Side-chain replacements in a minibinder for a bacterial thiol-specific antioxidant domain protein

The target is an alkyl hydroperoxide reductase subunit C/thiol-specific antioxidant domain-containing protein from a Verrucomicrobiota bacterium. The sequence used may represent only one domain of it.

Target sequence: MNRLWIWFLAAGFSSFPLSTEGQTLKSKGGLPIPTVPRPAPEFLWSGINGKVRRLRDVRGHPVVLIFAENPNQKMFIKQIKELNRRSKQLAIQYTLFFVAFTRETGLVTRTDIPFVILPDPGSVADAYRVGDFGIAVISPDGNVDYATDHVVTGQKILDVIVNSYAAQVHARRL

Starting binder, 71 residues: SILEKVRKNKDDPKFVLEELKKNAPKITLEEVRKIADILGITVNVSVSDSKDLDPSSKKSFLINILKAFIK

Folding the sequences together gives this model.
């Protein structure tokens, strides 16, 4: 997983890393397939004075979108703890955080990270094909670089952001 | 003084954005929170049950949110 992002510098999208140490290609018959960048499904959020805003309005920022049933879901709380561990590095990357609460909305607790709460979480969860919990890491260019239905380390999320195709292309400018 | 500039110009998104960029190193976390309030931006503020992020990280996150809202 991390090895894919480390060697994915050419950005011309390749199905598989060529230089990773023995990582085998995974069949579609039930093994995880490598994450490939895909256009992130659009979603709406409320801006200044209730102005309707879209995911496309935050181009230039890495985006972390979390789906949770409610603010007290165990997996969500654990994920928040993981984000807190890397909060400084995530801020340096100019990361924006969005949450879709699919069953019961409420305040995001146990963190000082500002979250934007989505007004129509159900339609977004359908578009992202997420059940009770999910995470999508979206590139500054609006592609899903990583998606999972498990809690992941803050380091994993940071690695995805730092090694994203869009970030690597911009970083190669001199 | 940045609060007064924002209050006077809250309907000019370009002005507010430029003031945020210009003053970002000097702005305190409390000033960023007050700017969000002045602009009427709904941001879910963390509660006391969590361990605090360092003030620089909190400021950077909130400024990133404000920039996204101002655009």
């Amino acid at each position: 997983m991390n090895r894919l992002w480390i060697w994915f510098l050419a950005a011309g999208f390749s199905s598989f890393p060529l230089s990773t140490e023995g990582q085998t290609l995974k069949s579609k018959g039930g093994l995880p397939i490598p994450t490939v960048p895909r256009p992130a499904p659009e979603f709406l959020w409320s801006g200044i004075n209730g102005k309707v805003r879209r995911l496309r309005d935050v181009r230039g920022h890495p985006v972390v979108l979390i789906f949770a049933e409610n603010p007290n879901q165990k997996m969500f709380i654990k994920q928040i703890k993981e984000l807190n561990r890397r909060s400084k590095q995530l801020a340096i990357q100019y990361t924006l955080f969005f949450v879709a609460f699919t069953r019961e909305t409420g305040l995001v607790t146990r963190t000082d990270i500002p979250f934007v709460i989505l007004p129509d979480p159900g339609s977004v969860a359908d578009a992202y094909r997420v059940g009770d919990f999910g995470i999508a890491v979206i590139s500054p260019d609006g592609n899903v670089d990583y998606a999972t239905d498990h809690v992941v380390t803050g380091q994993k999320i940071l690695d995805v952001i730092v090694n994203s195709y869009a970030a690597q292309v911009h970083a190669r400018r001199l | 003084s940045i609060l007064e500039k924002v209050r006077k110009n809250k309907d000019d998104p370009k002005f507010v954005l430029e003031e945020l960029k210009k003053n970002a190193p000097k702005i305190t976390l409390e000033e960023v929170r007050k700017i969000a309030d002045i602009l009427g931006i709904t941001v879910n503020v963390s509660v006391s049950d969590s361990k605090d992020l360092d003030p620089s990280s909190k400021k950077s996150f909130l400024i990133n949110i404000l920039k996204a809202f101002i655009k």

The site on the target includes a strand around Trp45 and Ile48, a helical stretch from Ser87 to Ala91 that leads on to Tyr94 and Leu96, and a long loop from Leu107 to Ile117. The binder meets it with its fourth helix and neighbouring loop residues.

All structures here are models, and every effect on binding is a prediction from them rather than a measurement. Each round makes one replacement in the working design, the best found so far, and is compared with it.

Round 1. With K58H, in the binder's fourth helix, predicted binding is stronger. Lys58 lies against the target's Asp112 and forms a salt bridge with it, whereas histidine keeps the packing without the bridge. Elsewhere, the binder's Asn64 gains a hydrogen bond to the backbone of target Ala91 and its Ala68 meets target Leu96, while its Leu53 leaves target Ile113. A compact ring may let the helix seat better than a long, flexible cation does. His58 is carried forward.

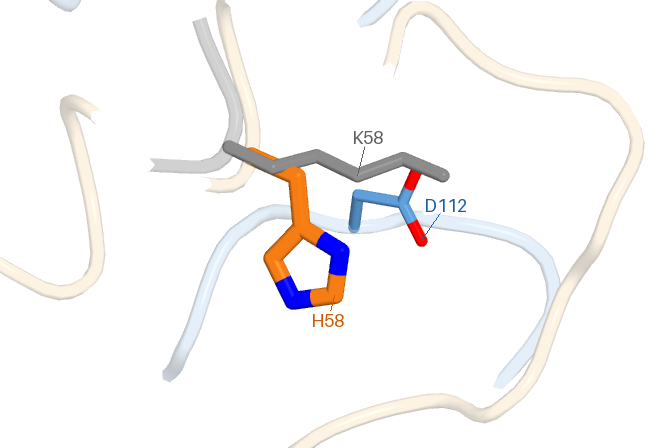
K58H beside target Asp112, with the old side chain in gray, the new one in orange and target residues in blue. These views use one predicted model apiece and draw its polar contacts as dashes; the discussion ignores those that don't recur across predictions.

Round 2. The loop replacement N44S is expected to reduce affinity. Asn44 packs against target Ser46 and pairs its backbone with target Ile117. Serine instead pairs with Phe115, touches Val108 and Ile117, and hydrogen-bonds to the Val108 backbone. The binder's own Ser46 meanwhile loses its hold on target Leu107 and Val108. The loop appears to slip in register, with one serine taking over the other's partners, and the working design keeps Asn44.

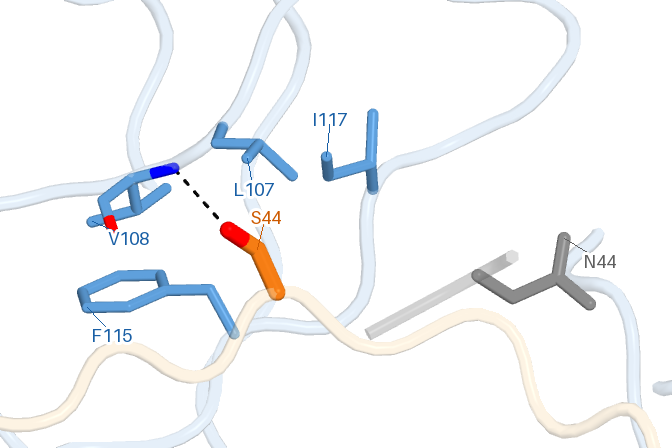
N44S with target Leu107, Val108, Phe115 and Ile117, the old binder laid onto the new pose.

Round 3. F61H, in the fourth helix, is predicted to bind much better. Phe61 sits among the target's Ser87, Leu90, Ala91, Phe97, Ile113 and Pro114. Histidine retains the nonpolar contacts and adds hydrogen bonding to both the side chain and the backbone of Ser87. The binder's Ser57 also gains hydrogen bonds to target Ser87 and Asp112 and packs against Lys88. The likely lesson is that a greasy pocket with a polar rim suits a ring that can serve both. His61 joins the working design.

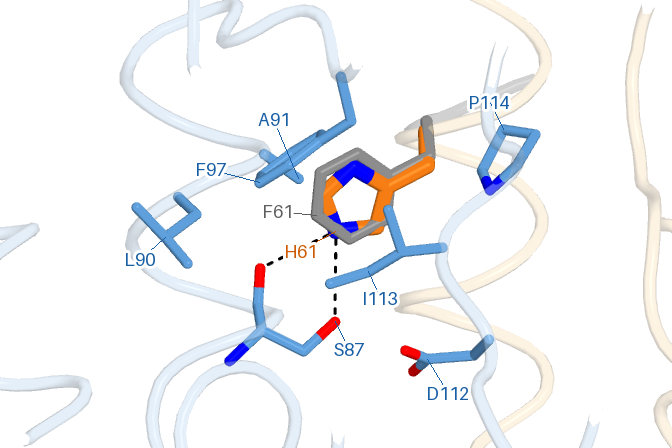
F61H among target Ser87, Leu90, Ala91, Phe97, Asp112, Ile113 and Pro114.

Round 4. One helical turn along, I65F is predicted to be severely damaging. Ile65 rests on the target's Leu96, Pro114 and Val116, and phenylalanine keeps only the latter pair. Although both side chains are hydrophobic, the larger, flat ring probably fits this surface less well than a branched aliphatic group. Ile65 stays.

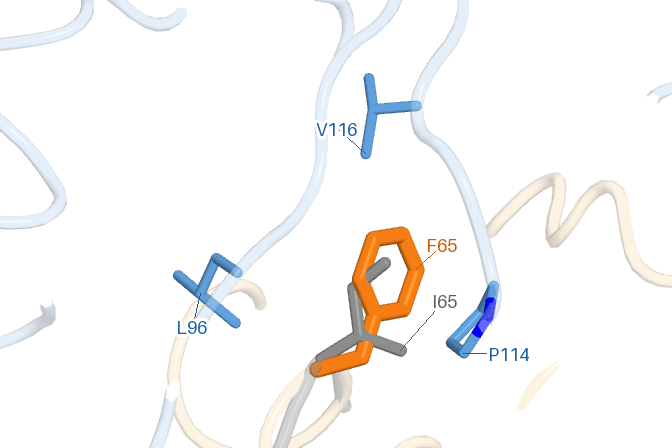
I65F beside target Leu96, Pro114 and Val116.

Round 5. S46K, in the binder's loop, is expected to hurt. The binder's Ser46 packs against target Leu107, Val108 and Ile117, hydrogen-bonds to the Val108 backbone and pairs its own backbone with Phe115. Lysine gives all this up for a contact with Thr109, and the binder's Ser57 loses its links to target Lys88 and Asp112. A long charged chain seems unable to tuck in where the small hydroxyl does, and serine is retained.

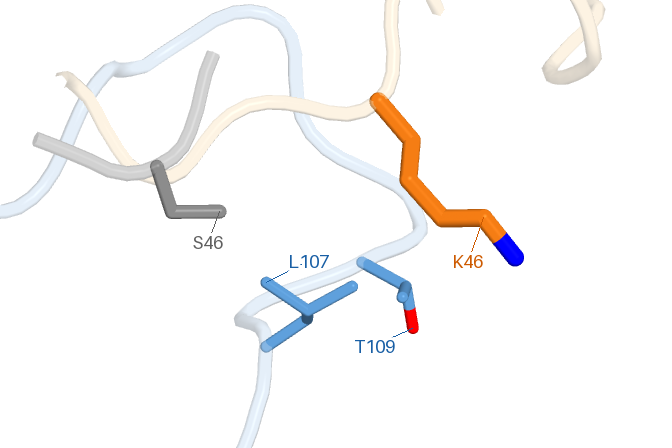
S46K with target Leu107 and Thr109, the old binder laid onto the new pose.

Round 6. Predicted binding is far weaker with N64L, in the fourth helix. Asn64 packs on target Tyr94 and hydrogen-bonds to the backbone of Ala91. Leucine touches Tyr94, Leu96 and the target's own His61, but its side chain cannot make that bond. The binder's Ser57 also loses its bond to target Asp112. Wider nonpolar contact apparently does not repay the loss of a polar anchor, so Asn64 remains.

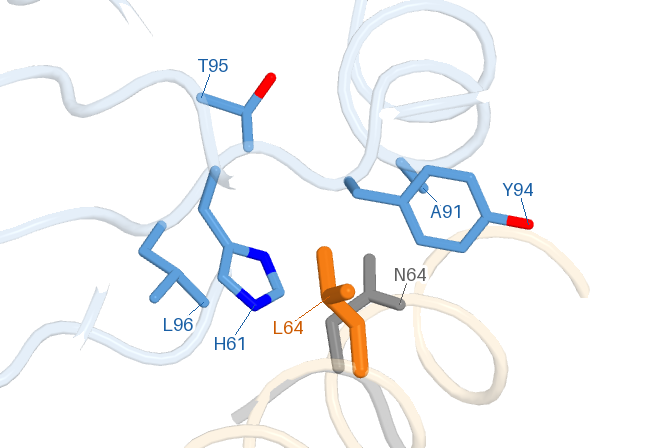
N64L near target His61, Ala91, Tyr94, Thr95 and Leu96.

Round 7. S46G is predicted to bind much worse. The packing and hydrogen bonding of the binder's Ser46 disappear, and glycine only grazes target Val108, Thr109 and Thr111. Glycine lacks the hydroxyl and probably loosens the loop as well. Taken with the lysine result, this suggests that the position needs a side chain that is small and able to hydrogen-bond. Serine again stays.

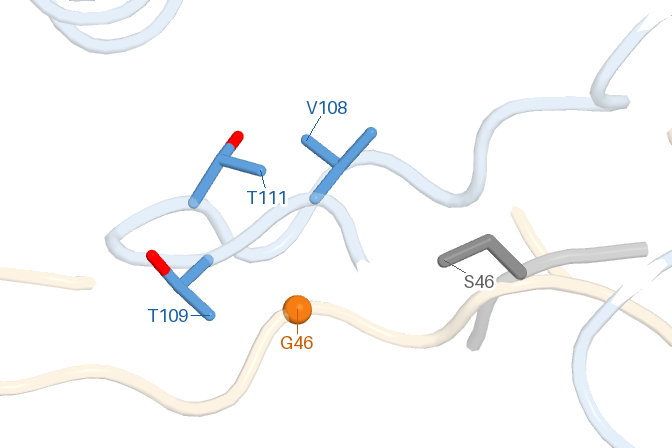
S46G with target Val108, Thr109 and Thr111, the old binder laid onto the new pose.

Round 8. Near the end of the fourth helix, F69A is expected to reduce affinity. Phe69 spreads over the target's Trp45, Gly47, Ile48 and Val116. Alanine keeps only the Trp45 contact and a backbone hydrogen bond to Arg53. The binder shifts, gaining backbone bonds from its Leu39 and Gly40 to target Asn49 while its Ser57 loses its bonds to target Ser87 and Asp112. The large ring probably helps hold the helix in place, and it is kept.

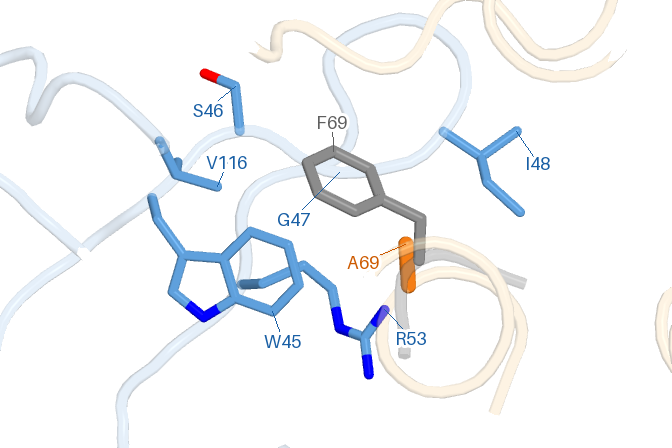
F69A beside target Trp45, Gly47, Ile48, Arg53 and Val116.

Round 9. At the next position, I70L is predicted to be advantageous. Ile70 hardly reaches the target's Ile48, whereas leucine packs against it. The binder's His61 also gains contact with target Asp112. Leucine branches farther from the backbone and generally suits a helix better, and either property could contribute. Leu70 enters the working design.

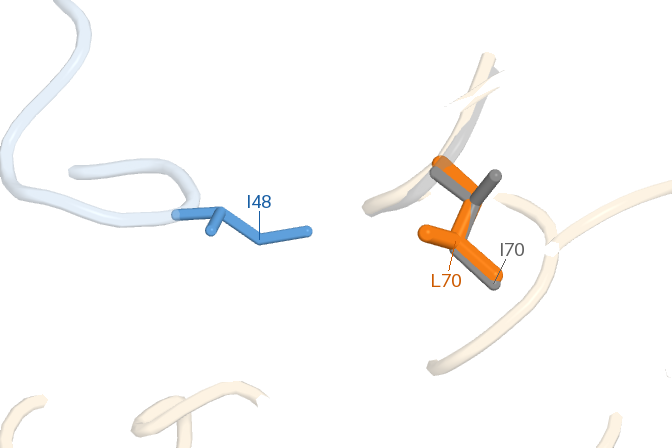
I70L next to target Ile48.

Round 10. With H58R, predicted binding is weaker. In the working design, His58 now both packs on target Asp112 and hydrogen-bonds to its backbone. Arginine trades that bond for a salt bridge, while the binder's His61 loses contact with Asp112 and its Ser46 with target Ile117. Lysine and arginine have each formed the bridge and each fared worse than histidine, which suggests that fit matters more here than charge pairing. His58 is retained.

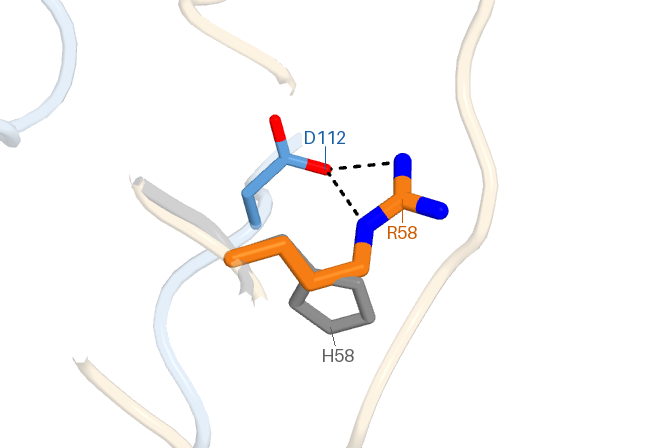
H58R beside target Asp112.

Round 11. N44S, now made alongside His61 and Leu70, is again expected to hurt. Serine once more swaps the backbone pairing with target Ile117 for one with Phe115 and bonds to the Val108 backbone. The binder's Ser46 leaves target Leu107 and Val108 for Thr109. The repeat supports the idea that Asn44 helps set the loop's register, and asparagine stays.

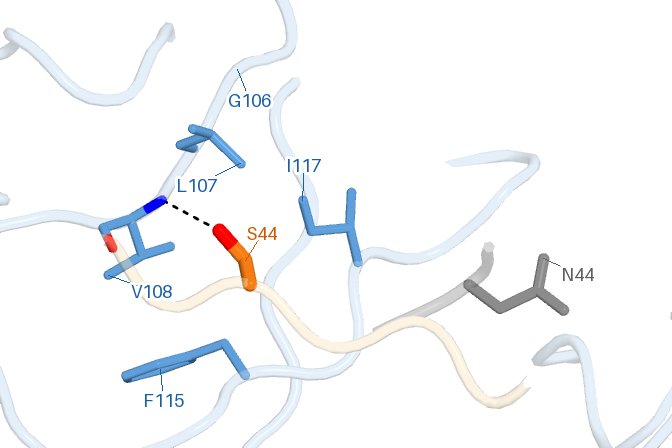
N44S with target Gly106, Leu107, Val108, Phe115 and Ile117, the old binder laid onto the new pose.

Round 12. L29F, in the binder's third helix, is predicted to bind worse. Neither side chain makes lasting contact with the target, yet the binder's Asp54, His58 and His61 each lose an interaction with target Asp112. The effect may pass through the binder's own fold, but the contacts do not establish a cause. Leu29 is kept.

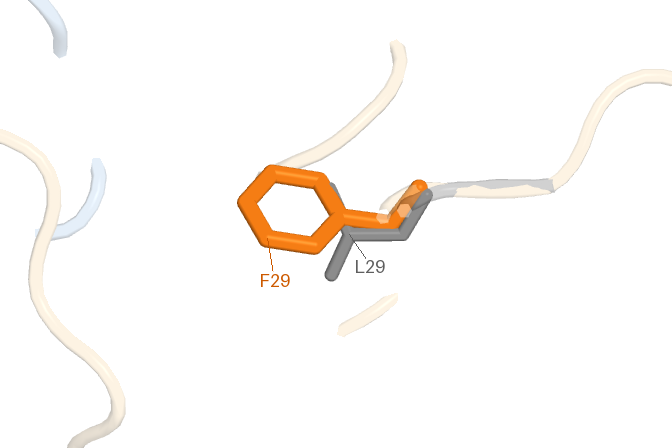
L29F, with no target residue close enough to be drawn.

Round 13. The loop replacement V45A is predicted to be damaging. Val45 packs on the target's Pro114 and Val116, while alanine merely brushes Val108. The binder moves, its Asn44 loses the backbone pairing with target Ile117, and its Ser46 leaves target Leu107. Valine's branched side chain seems to pin the loop so that its neighbours can bond, and it remains in place.

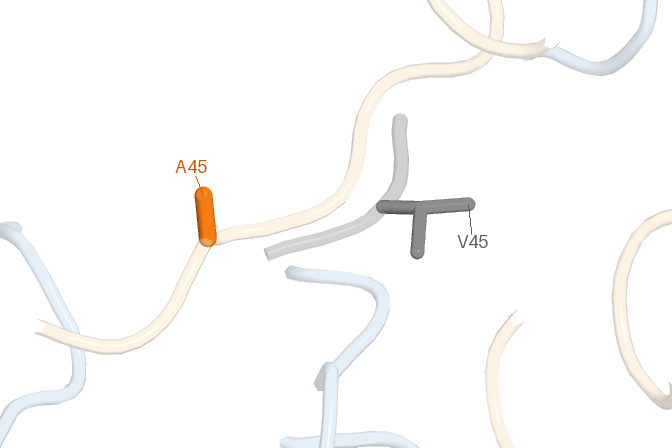
V45A, the old binder laid onto the new pose, with no target residue close enough to be drawn.

Round 14. A68R, in the fourth helix, is expected to reduce affinity sharply. Ala68 lies against target Leu96, and its backbone hydrogen-bonds to Arg53. The arginine variant cannot be placed reliably on the target, so its contacts are unknown. Crowding by a long charged chain in a space suited to a methyl group is a plausible cause. Ala68 stays.

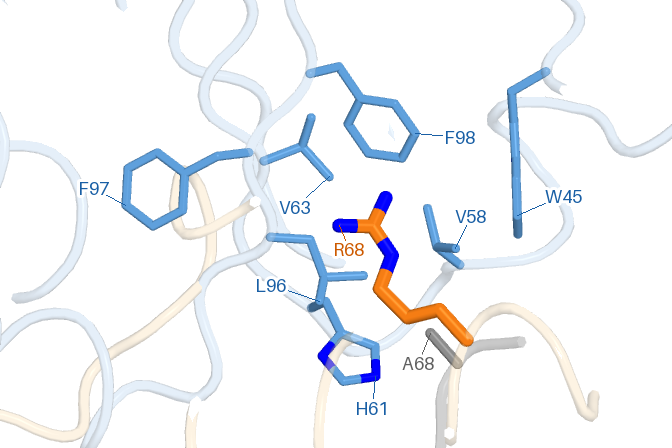
A68R laid onto the earlier design's pose, near target Trp45, Val58, His61, Val63, Leu96, Phe97 and Phe98.

Round 15. V43A, in the binder's loop, is predicted to be tolerated, leaving binding about the same. Val43 only skims target Trp5, and alanine has no persistent contact. The binder's Asp54 and His61 lose interactions with target Asp112 at no evident cost, a caution against reading much into such losses alone. With no gain, the working design keeps Val43.

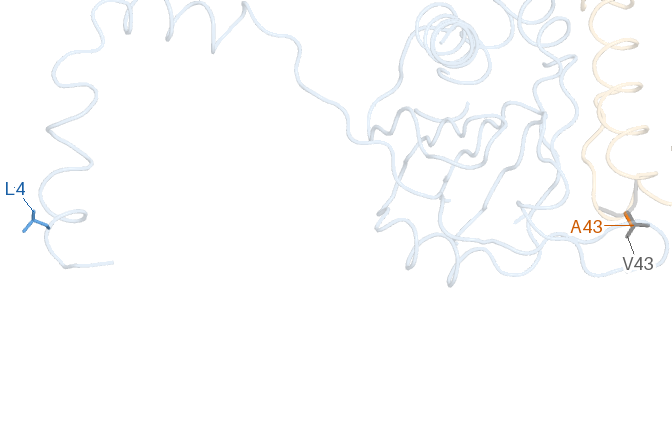
V43A near target Leu4.

The best design overall is the one from round 9, which carries K58H, F61H and I70L. It is predicted to bind much better than the starting design, and its interface is modelled with confidence.

Final binder: SILEKVRKNKDDPKFVLEELKKNAPKITLEEVRKIADILGITVNVSVSDSKDLDPSSHKSHLINILKAFLK

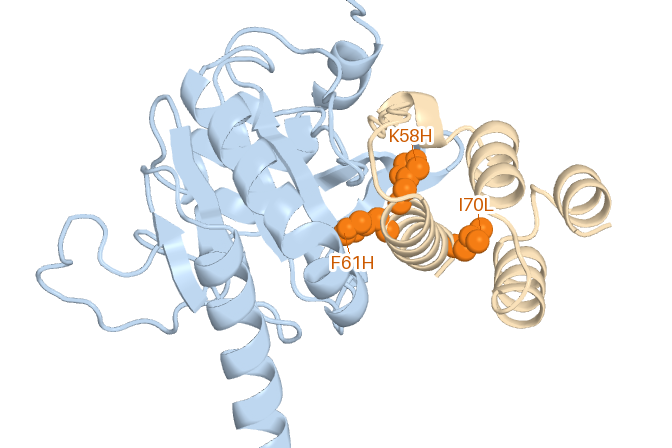
The final complex, with the target in pale blue, the binder in pale orange and side chains that differ from the start as orange spheres.

The predictions favor a binder whose fourth helix mixes close nonpolar fit with well-placed hydrogen bonds. Histidine at binder position 61 fills the pocket at target Leu90, Phe97 and Pro114 while bonding to Ser87. Histidine at 58 suits target Asp112, and asparagine at 64 reaches the Ala91 backbone. The nonpolar positions each prefer a particular shape: isoleucine at 65 on target Pro114 and Val116, small alanine at 68 against Leu96, phenylalanine at 69 over Trp45 and Ile48, and leucine at 70 beside Ile48. In the binder's loop, Asn44, Val45 and Ser46 hold the register along the target's Leu107 to Ile117 segment, while position 43 matters little.

The predictions disfavor long cations at binder positions 46, 58 and 68, even where a salt bridge forms, as well as phenylalanine at 65 or 29. They also weigh against trimming the side chains at 44, 45, 46 or 69, and against exchanging the hydrogen bond at 64 for more hydrophobic contact.